The target is 4-carboxymuconolactone decarboxylase from Pseudomonadota.

Target sequence: MSDSAFDDNERFLAGLALRKQVLGESHVERSMTAALDDPFLRPIQQMTVEFGWGQVWNRPGLPLKVRSFLSVAFLAALGKHAELRTHIRGALNNGATPEELSEVLLQAAVYCGMPVGLECFRIAKEVLDERPTE

Starting nanobody, numbered sequentially along the chain: QVQLVESGGGLVQAGGSLRLSCAASGSIDNIILSGWYRQAPGKQRELVATILNNGNTYYADSVKGRFTISRDNAKNTVYLQMNSLKPEDTAVYYCRHLIIRGGYLTFYWGQGTQVTVSS

Here is the predicted structure of the unmutated complex.
């Protein structure tokens, strides 16, 4: 009954709820399901949910949108494009506008290099083109 | 700002049922997680049940099969249906919400409602 593949402690549950709110239910469900199917993936998912989302993202000191902007900037700088795409969607879910995302990526471009900026703008445009316009 | 008001506590005989409600009011963008906690005299506050915004529920082993948490999103209200009550369930019950308000994330607690189960 309580034999979950994860430690369903209070921090983990809050982190899971918040991660789904920000990054989207289906994205998170796929990641969690993959970890159920492969025990190798469970520890990193436990840490991601419990500490990343349940400890840091759950802190009241910054608006969720600002945390999304920081994440987008870090992932752009690191060249983590799959994660960048996910967090651009998360920023939009947190109320970011395309203009605000442009400002974040411009900042990253001048600090991290124009090739970073050009590539991340292409990725952001792809994400924006996926969304309904109505 | 945000206020949580619990109701539905009281005195009940063992084997009986109670339904607790916790209504949230104020400036709320979203409630992403809700939970019920209890604190018996001389004990630490413990998590009883949790419901996530997607409807998934989690229960302490001591209440599984007897208690049910549910939520009415339109009313920003969370419920705890408590069946087959035992004297060991006697405690002050608190609701807790994780709420997005003005783009910020904060936990809010209710004031608590007494549940007393007589043998």
């Amino acid at each position: 009954m309580s034999d979950s593949a994860f430690d369903d402690n209070e921090r983990f549950l809050a982190g899971l709820a918040l991660r789904k709110q920000v990054l989207g239910e289906s994205h998170v469900e796929r990641s969690m399901t993959a970890a159920l199917d492969d025990p190798f993936l469970r520890p990193i998912q436990q840490m991601t949910v419990e500490f990343g989302w349940g400890q840091v993202w759950n802190r009241p000191g910054l608006p969720l949108k600002v945390r999304s902007f920081l994440s987008v900037a870090f992932l752009a700088a690191l060249g983590k494009h799959a994660e960048l795409r996910t967090h651009i969607r998360g920023a939009l879910n947190n109320g970011a506008t395309p203009e605000e995302l442009s400002e974040v990526l411009l900042q990253a471009a001048v600090y991290c290099g124009m090739p970073v900026g050009l590539e991340c703008f292409r990725i952001a445009k792809e994400v924006l083109d996926e969304r309904p316009t109505e | 700002q945000v206020q949580l008001v619990e109701s539905g506590g009281g005195l009940v005989q063992a084997g009986g049922s109670l339904r607790l409600s916790c209504a949230a009011s104020g400036s709320i963008d979203n409630i992403i997680l809700s939970g019920w906690y209890r604190q018996a005299p001389g004990k630490q506050r413990e998590l009883v049940a949790t419901i996530l915004n997607n409807g998934n529920t989690y229960y302490a082993d001591s209440v599984k099969g007897r208690f049910t948490i549910s939520r009415d999103n339109a009313k920003n209200t969370v419920y705890l249906q408590m069946n087959s009550l035992k004297p060991e369930d006697t405690a002050v019950y608190y609701c807790r919400h994780l709420i997005i308000r003005g783009g910020y994330l904060t936990f809010y607690w209710g004031q608590g409602t007494q549940v007393t189960v007589s043998s």

All structures and changes in binding described here are a computer model's predictions, not measurements.

The first mutant is N56E/L105E. The nanobody's N56, in CDR2, only grazes the target's K20, while L105, in CDR3, rests against the target's L18 and N58. The pair is predicted to bind far worse than the starting sequence, and the model cannot place it on the target with confidence. Putting a charge against greasy L18 is a plausible cause, though N56E may contribute. Both mutations are dropped.

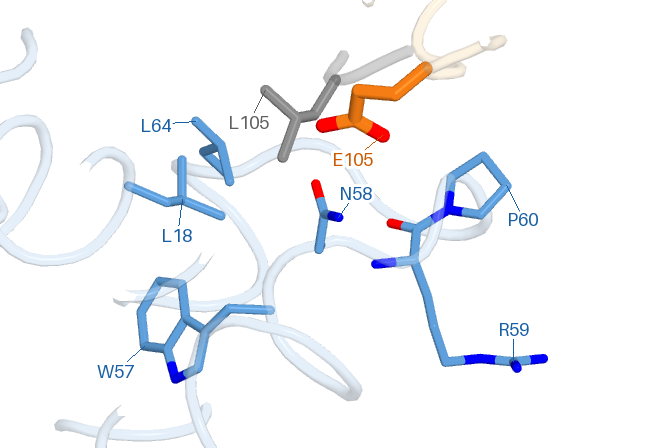
L105E beside the target's L18, W57, N58 and L64, with the old side chain in gray, the new one in orange and target residues in blue. Throughout, dashed lines are the polar contacts of just the one model drawn; the description keeps to bonds found in a majority of the models.

I100A/L105F changes two CDR3 residues: I100, which lies against the target's Q21 and L64, and the same leucine beside L18 and N58. It scores far below the parent sequence, still the starting design, and has no reliable binding pose. Alanine may leave a gap, phenylalanine may crowd its neighbors, or both.

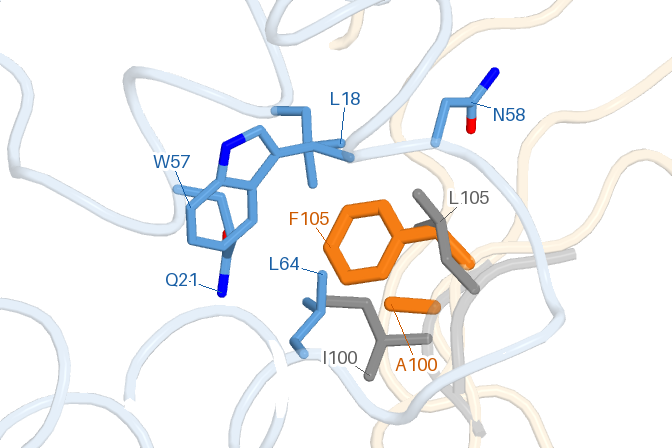
I100A/L105F with the target's L18, Q21, W57, N58 and L64.

Next, I32L/L105F pairs that phenylalanine with a change in CDR1, where I32 touches the target's L18 and Q21. By the model, this mutant is much less likely to bind, and its position is again uncertain. Two losses sharing L105F cast suspicion on the bulky ring, but neither tests it alone. The parent sequence stays.

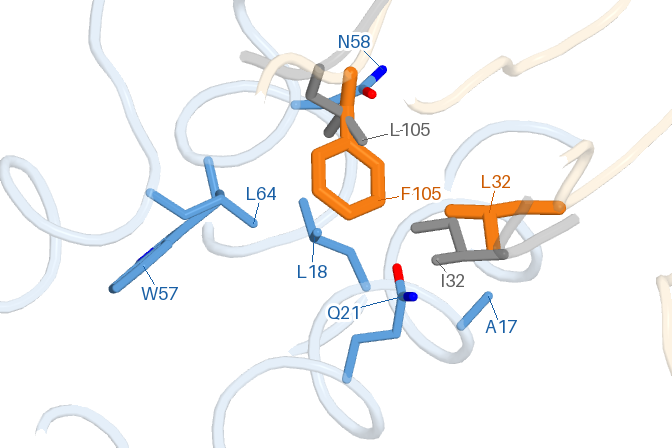
I32L/L105F among the target's A17, L18, Q21, W57, N58 and L64.

In N53L/T106D, the CDR2 residue being replaced hydrogen-bonds to the target's Q21, and the CDR3 threonine just brushes the target's P60. The mutant comes out ahead in the prediction and becomes the parent sequence. L53 gives up the hydrogen bond and hardly meets Q21, but D106 now sits against P60. The nanobody's I32 and L98 also gain contacts with the target's A17 and A14, respectively. A snugger fit along that helix may outweigh the lost bond, although neither mutation can be credited separately.

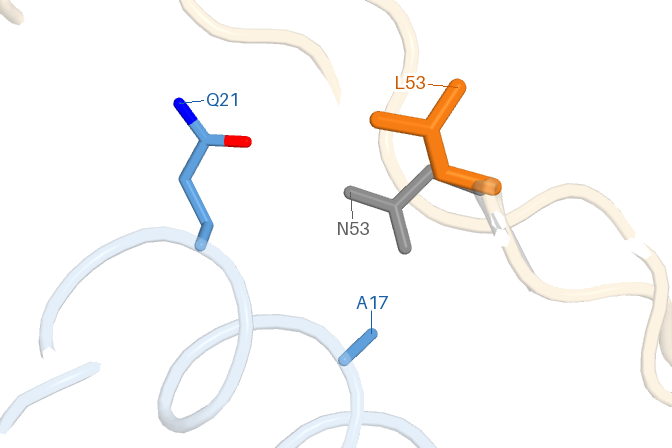
N53L next to the target's A17 and Q21.

L98G/Y104M alters the CDR3 leucine on the target's A14 and the tyrosine lying across the target's L62 and P63. It is predicted to diminish binding sharply, leaving no dependable pose, and is set aside. Glycine removes a nonpolar contact and may loosen the loop, while methionine lacks the flat ring that stacks well on proline. Either could account for the drop.

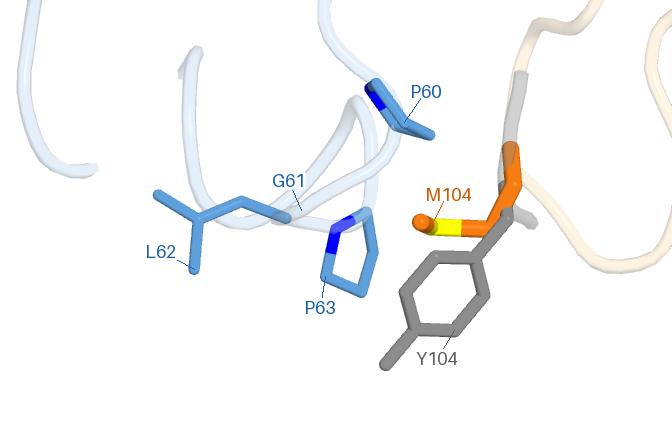
Y104M by the target's loop of P60, G61, L62 and P63.

I100Q/D106G replaces the nanobody's isoleucine on target residues Q21 and L64, along with its aspartate on P60. This mutant falls far behind the parent sequence in the prediction and is discarded. Q100 forms a hydrogen bond to Q21 but no longer packs against L64, G106 makes no lasting contact, and L98 loses its hold on the target's A14. One new polar bond apparently cannot repay that much lost packing.

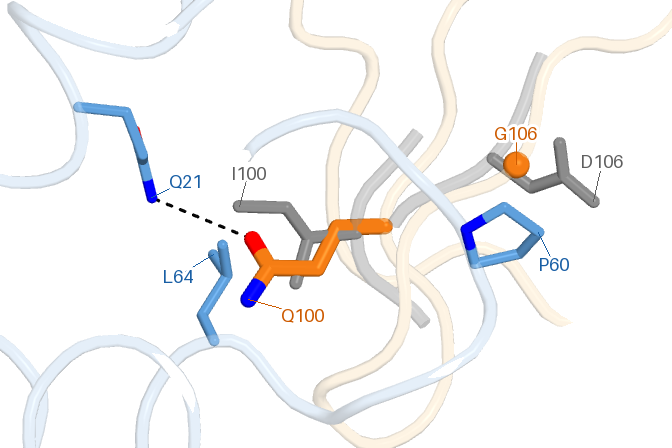
I100Q/D106G with the target's Q21, P60 and L64.

The single mutation L52Y changes a CDR2 leucine that nestles against the target's L16 and A17. The model rates it much less likely to bind and finds no convincing placement, so leucine stays. Tyrosine is longer and more rigid, with a polar tip, and probably does not fit where the nanobody presses closely on this nonpolar stretch of helix.

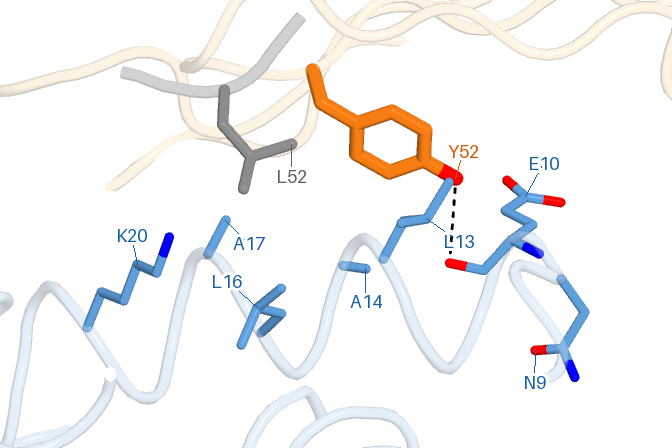
L52Y near the target's L13, L16, A17 and K20.

I100S changes only the CDR3 isoleucine that spans the target's Q21 and L64. It is predicted to bind far worse, with no trustworthy pose, and is not kept. Here the loss belongs to position 100 alone. Small, polar serine presumably cannot cover L64 as isoleucine does, a reading that also fits the alanine and glutamine mutants.

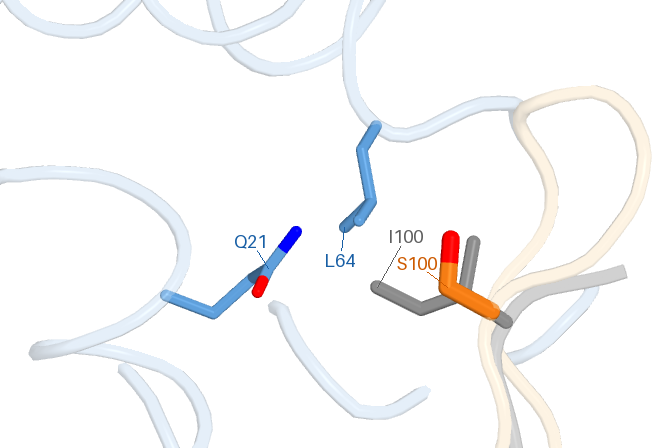
I100S with the target's Q21 and L64.

With I100L/Y104D, that isoleucine becomes its isomer, and the nanobody's tyrosine on target residues L62 and P63 becomes an aspartate. The result scores far below the parent sequence, which stands, and the model cannot settle on a complex. A short, charged side chain seems a poor cover for leucine and proline. Since leucine also branches differently from isoleucine, I100L cannot be assumed harmless.

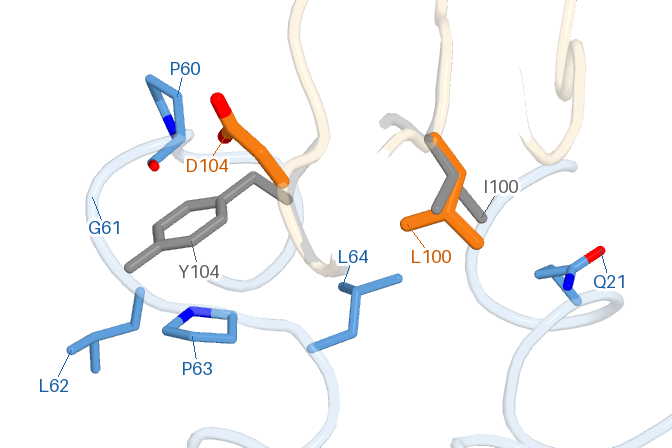
I100L/Y104D laid onto the parent sequence's pose, with the target's Q21, L62, P63 and L64.

N54D concerns a CDR2 asparagine that touches and hydrogen-bonds to the target's E25. It is predicted to boost binding and joins the parent sequence. D54 forms a salt bridge with the target's K20, while still touching E25 and sitting near the negative charges of both E25 and E29. The attraction to lysine appears to outweigh that repulsion and the lost hydrogen bond.

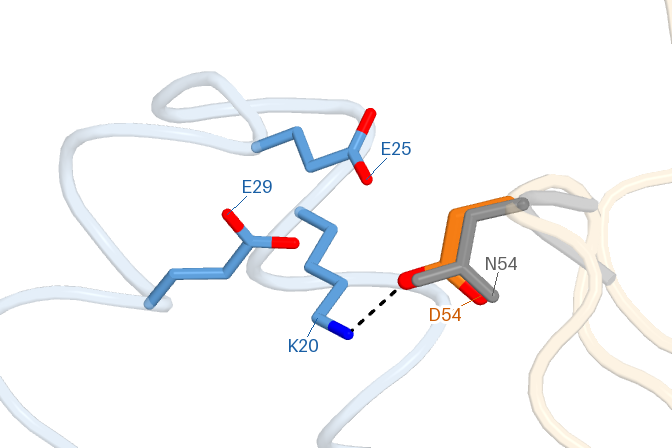
N54D among the target's K20, E25 and E29.

N30K/L105V combines a change in CDR1, where N30 hydrogen-bonds to the target's Q21, with another replacement for the leucine on target residues L18 and N58. This mutant scores above the parent sequence and takes its place. K30 keeps the hydrogen bond and adds packing against Q21. V105 retains both of leucine's contacts and also touches the target's L64. A compact nonpolar side chain may let CDR3 settle closer, which would fit the poor predictions for mutants with glutamate or phenylalanine here. This pair alone does not show which mutation matters.

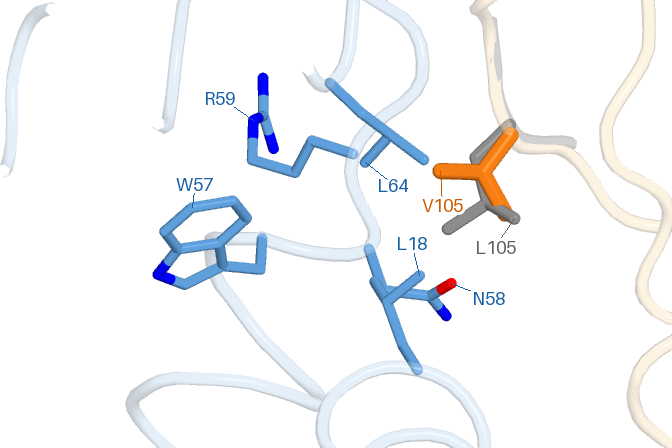
L105V with the target's L18, W57, N58 and L64.

D54E/F107N lengthens the nanobody's acid that pairs with the target's K20 and replaces a CDR3 phenylalanine that only skims the target's A14 and N58. Predicted binding is about unchanged, so the parent sequence is retained. E54 keeps the salt bridge and packs against K20, still close to E25 and E29, and N107 has only a faint contact with N58. Around the target's E10, the nanobody's Y37 loses a hydrogen bond and R96 loses some packing. Either acid seems workable at 54, though small gains and losses may be canceling.

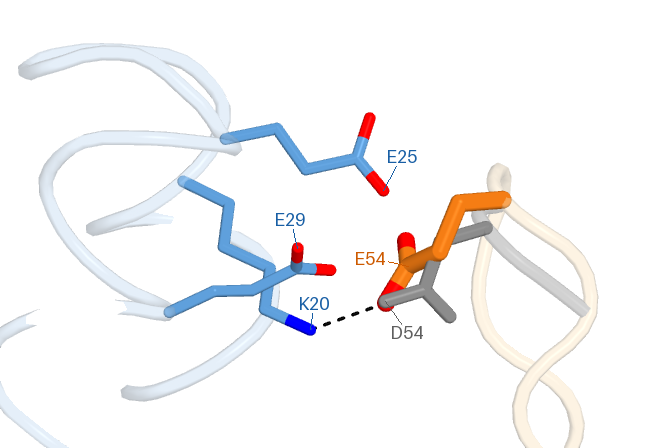
D54E beside the target's K20, E25 and E29.

I32Y/Y104R swaps the CDR1 isoleucine on the target's A17, L18 and Q21, and the CDR3 tyrosine on its L62 and P63. The mutant is predicted to bind far worse, has no well-defined pose and is dropped. A tyrosine at 32 may be too large to lie against the helix, and arginine at 104 brings a charge to a nonpolar patch. Their effects cannot be separated.

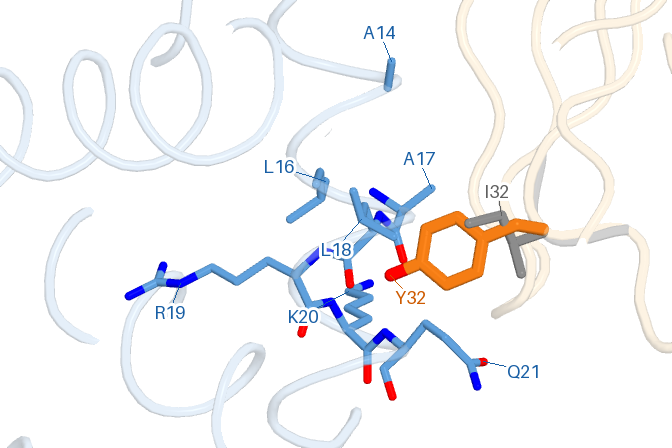
I32Y laid onto the parent sequence's pose, with the target's A17, L18, K20 and Q21.

K30N restores the original asparagine in place of the lysine that packs against and hydrogen-bonds to the target's Q21. It comes out about level in the prediction, and the parent sequence keeps K30. N30 still makes the hydrogen bond, while the nanobody's R96 loses some packing on the target's E10. Because undoing the lysine makes so little difference, L105V probably supplied most of the gain from N30K/L105V.

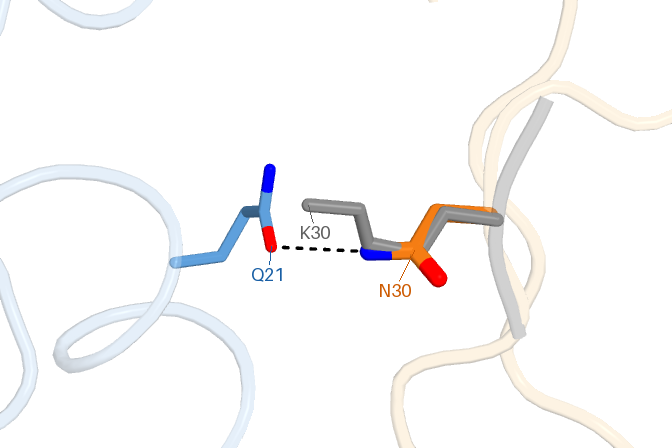
K30N next to the target's Q21.

R101L replaces a CDR3 arginine that has no persistent contact with the target. It scores about the same as the parent sequence and is not carried forward. Leucine makes no lasting contact either, which likely explains why removing a charge matters so little here, right beside the sensitive I100.

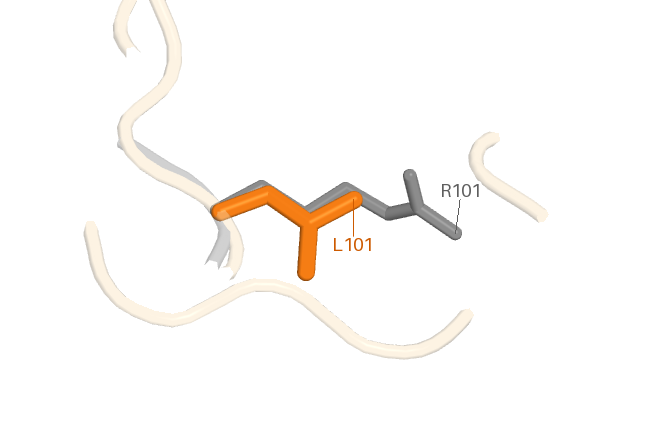
R101L, with no target residue close enough to be drawn.

The best design overall carries N30K/N53L/N54D/L105V/T106D. It is predicted to bind far better than the starting nanobody, and the model is confident of its interface.

Final sequence: QVQLVESGGGLVQAGGSLRLSCAASGSIDKIILSGWYRQAPGKQRELVATILLDGNTYYADSVKGRFTISRDNAKNTVYLQMNSLKPEDTAVYYCRHLIIRGGYVDFYWGQGTQVTVSS

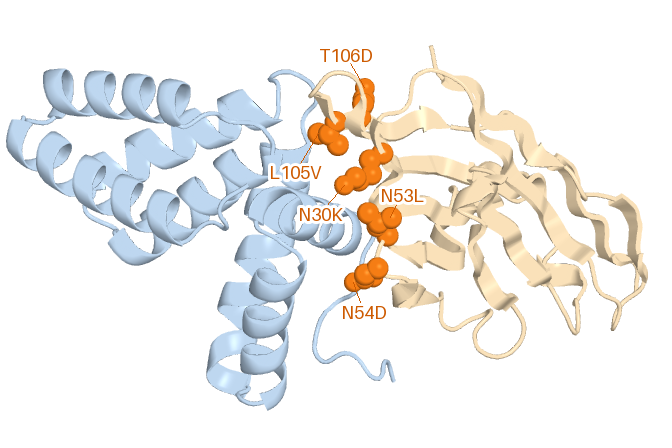
The whole final complex, with the target in pale blue, the nanobody in pale orange and the side chains that differ from the start as orange spheres.

For this target, the predictions favor closely fitted nonpolar side chains on two patches. On the helix running from the target's L13 to Q21, the nanobody places I32, L33, L52 and L98, supported by T50 and Y58. On the target's N58 to L64 stretch, it uses I100, Y104 and compact V105, with D106 against P60 and the G103 backbone hydrogen-bonded to that of L64. Single mutations support keeping L52 and I100, whereas the case for I32, L98 and Y104 rests on double mutants.

Around that core, the predictions favor an acid at nanobody position 54 to pair with the target's K20, and accept either lysine or asparagine at 30 for a hydrogen bond to Q21. The framework's Y37 and CDR3's R96 meet the target's E10 with a hydrogen bond and a salt bridge, though neither was mutated. Positions 101 and 107 look tolerant. What the model appears to disfavor is a bulky ring at 32, 52 or 105, a small or polar residue at 100, a charge at 104 or 105, and trading the packing of L98 or Y104 for flexibility.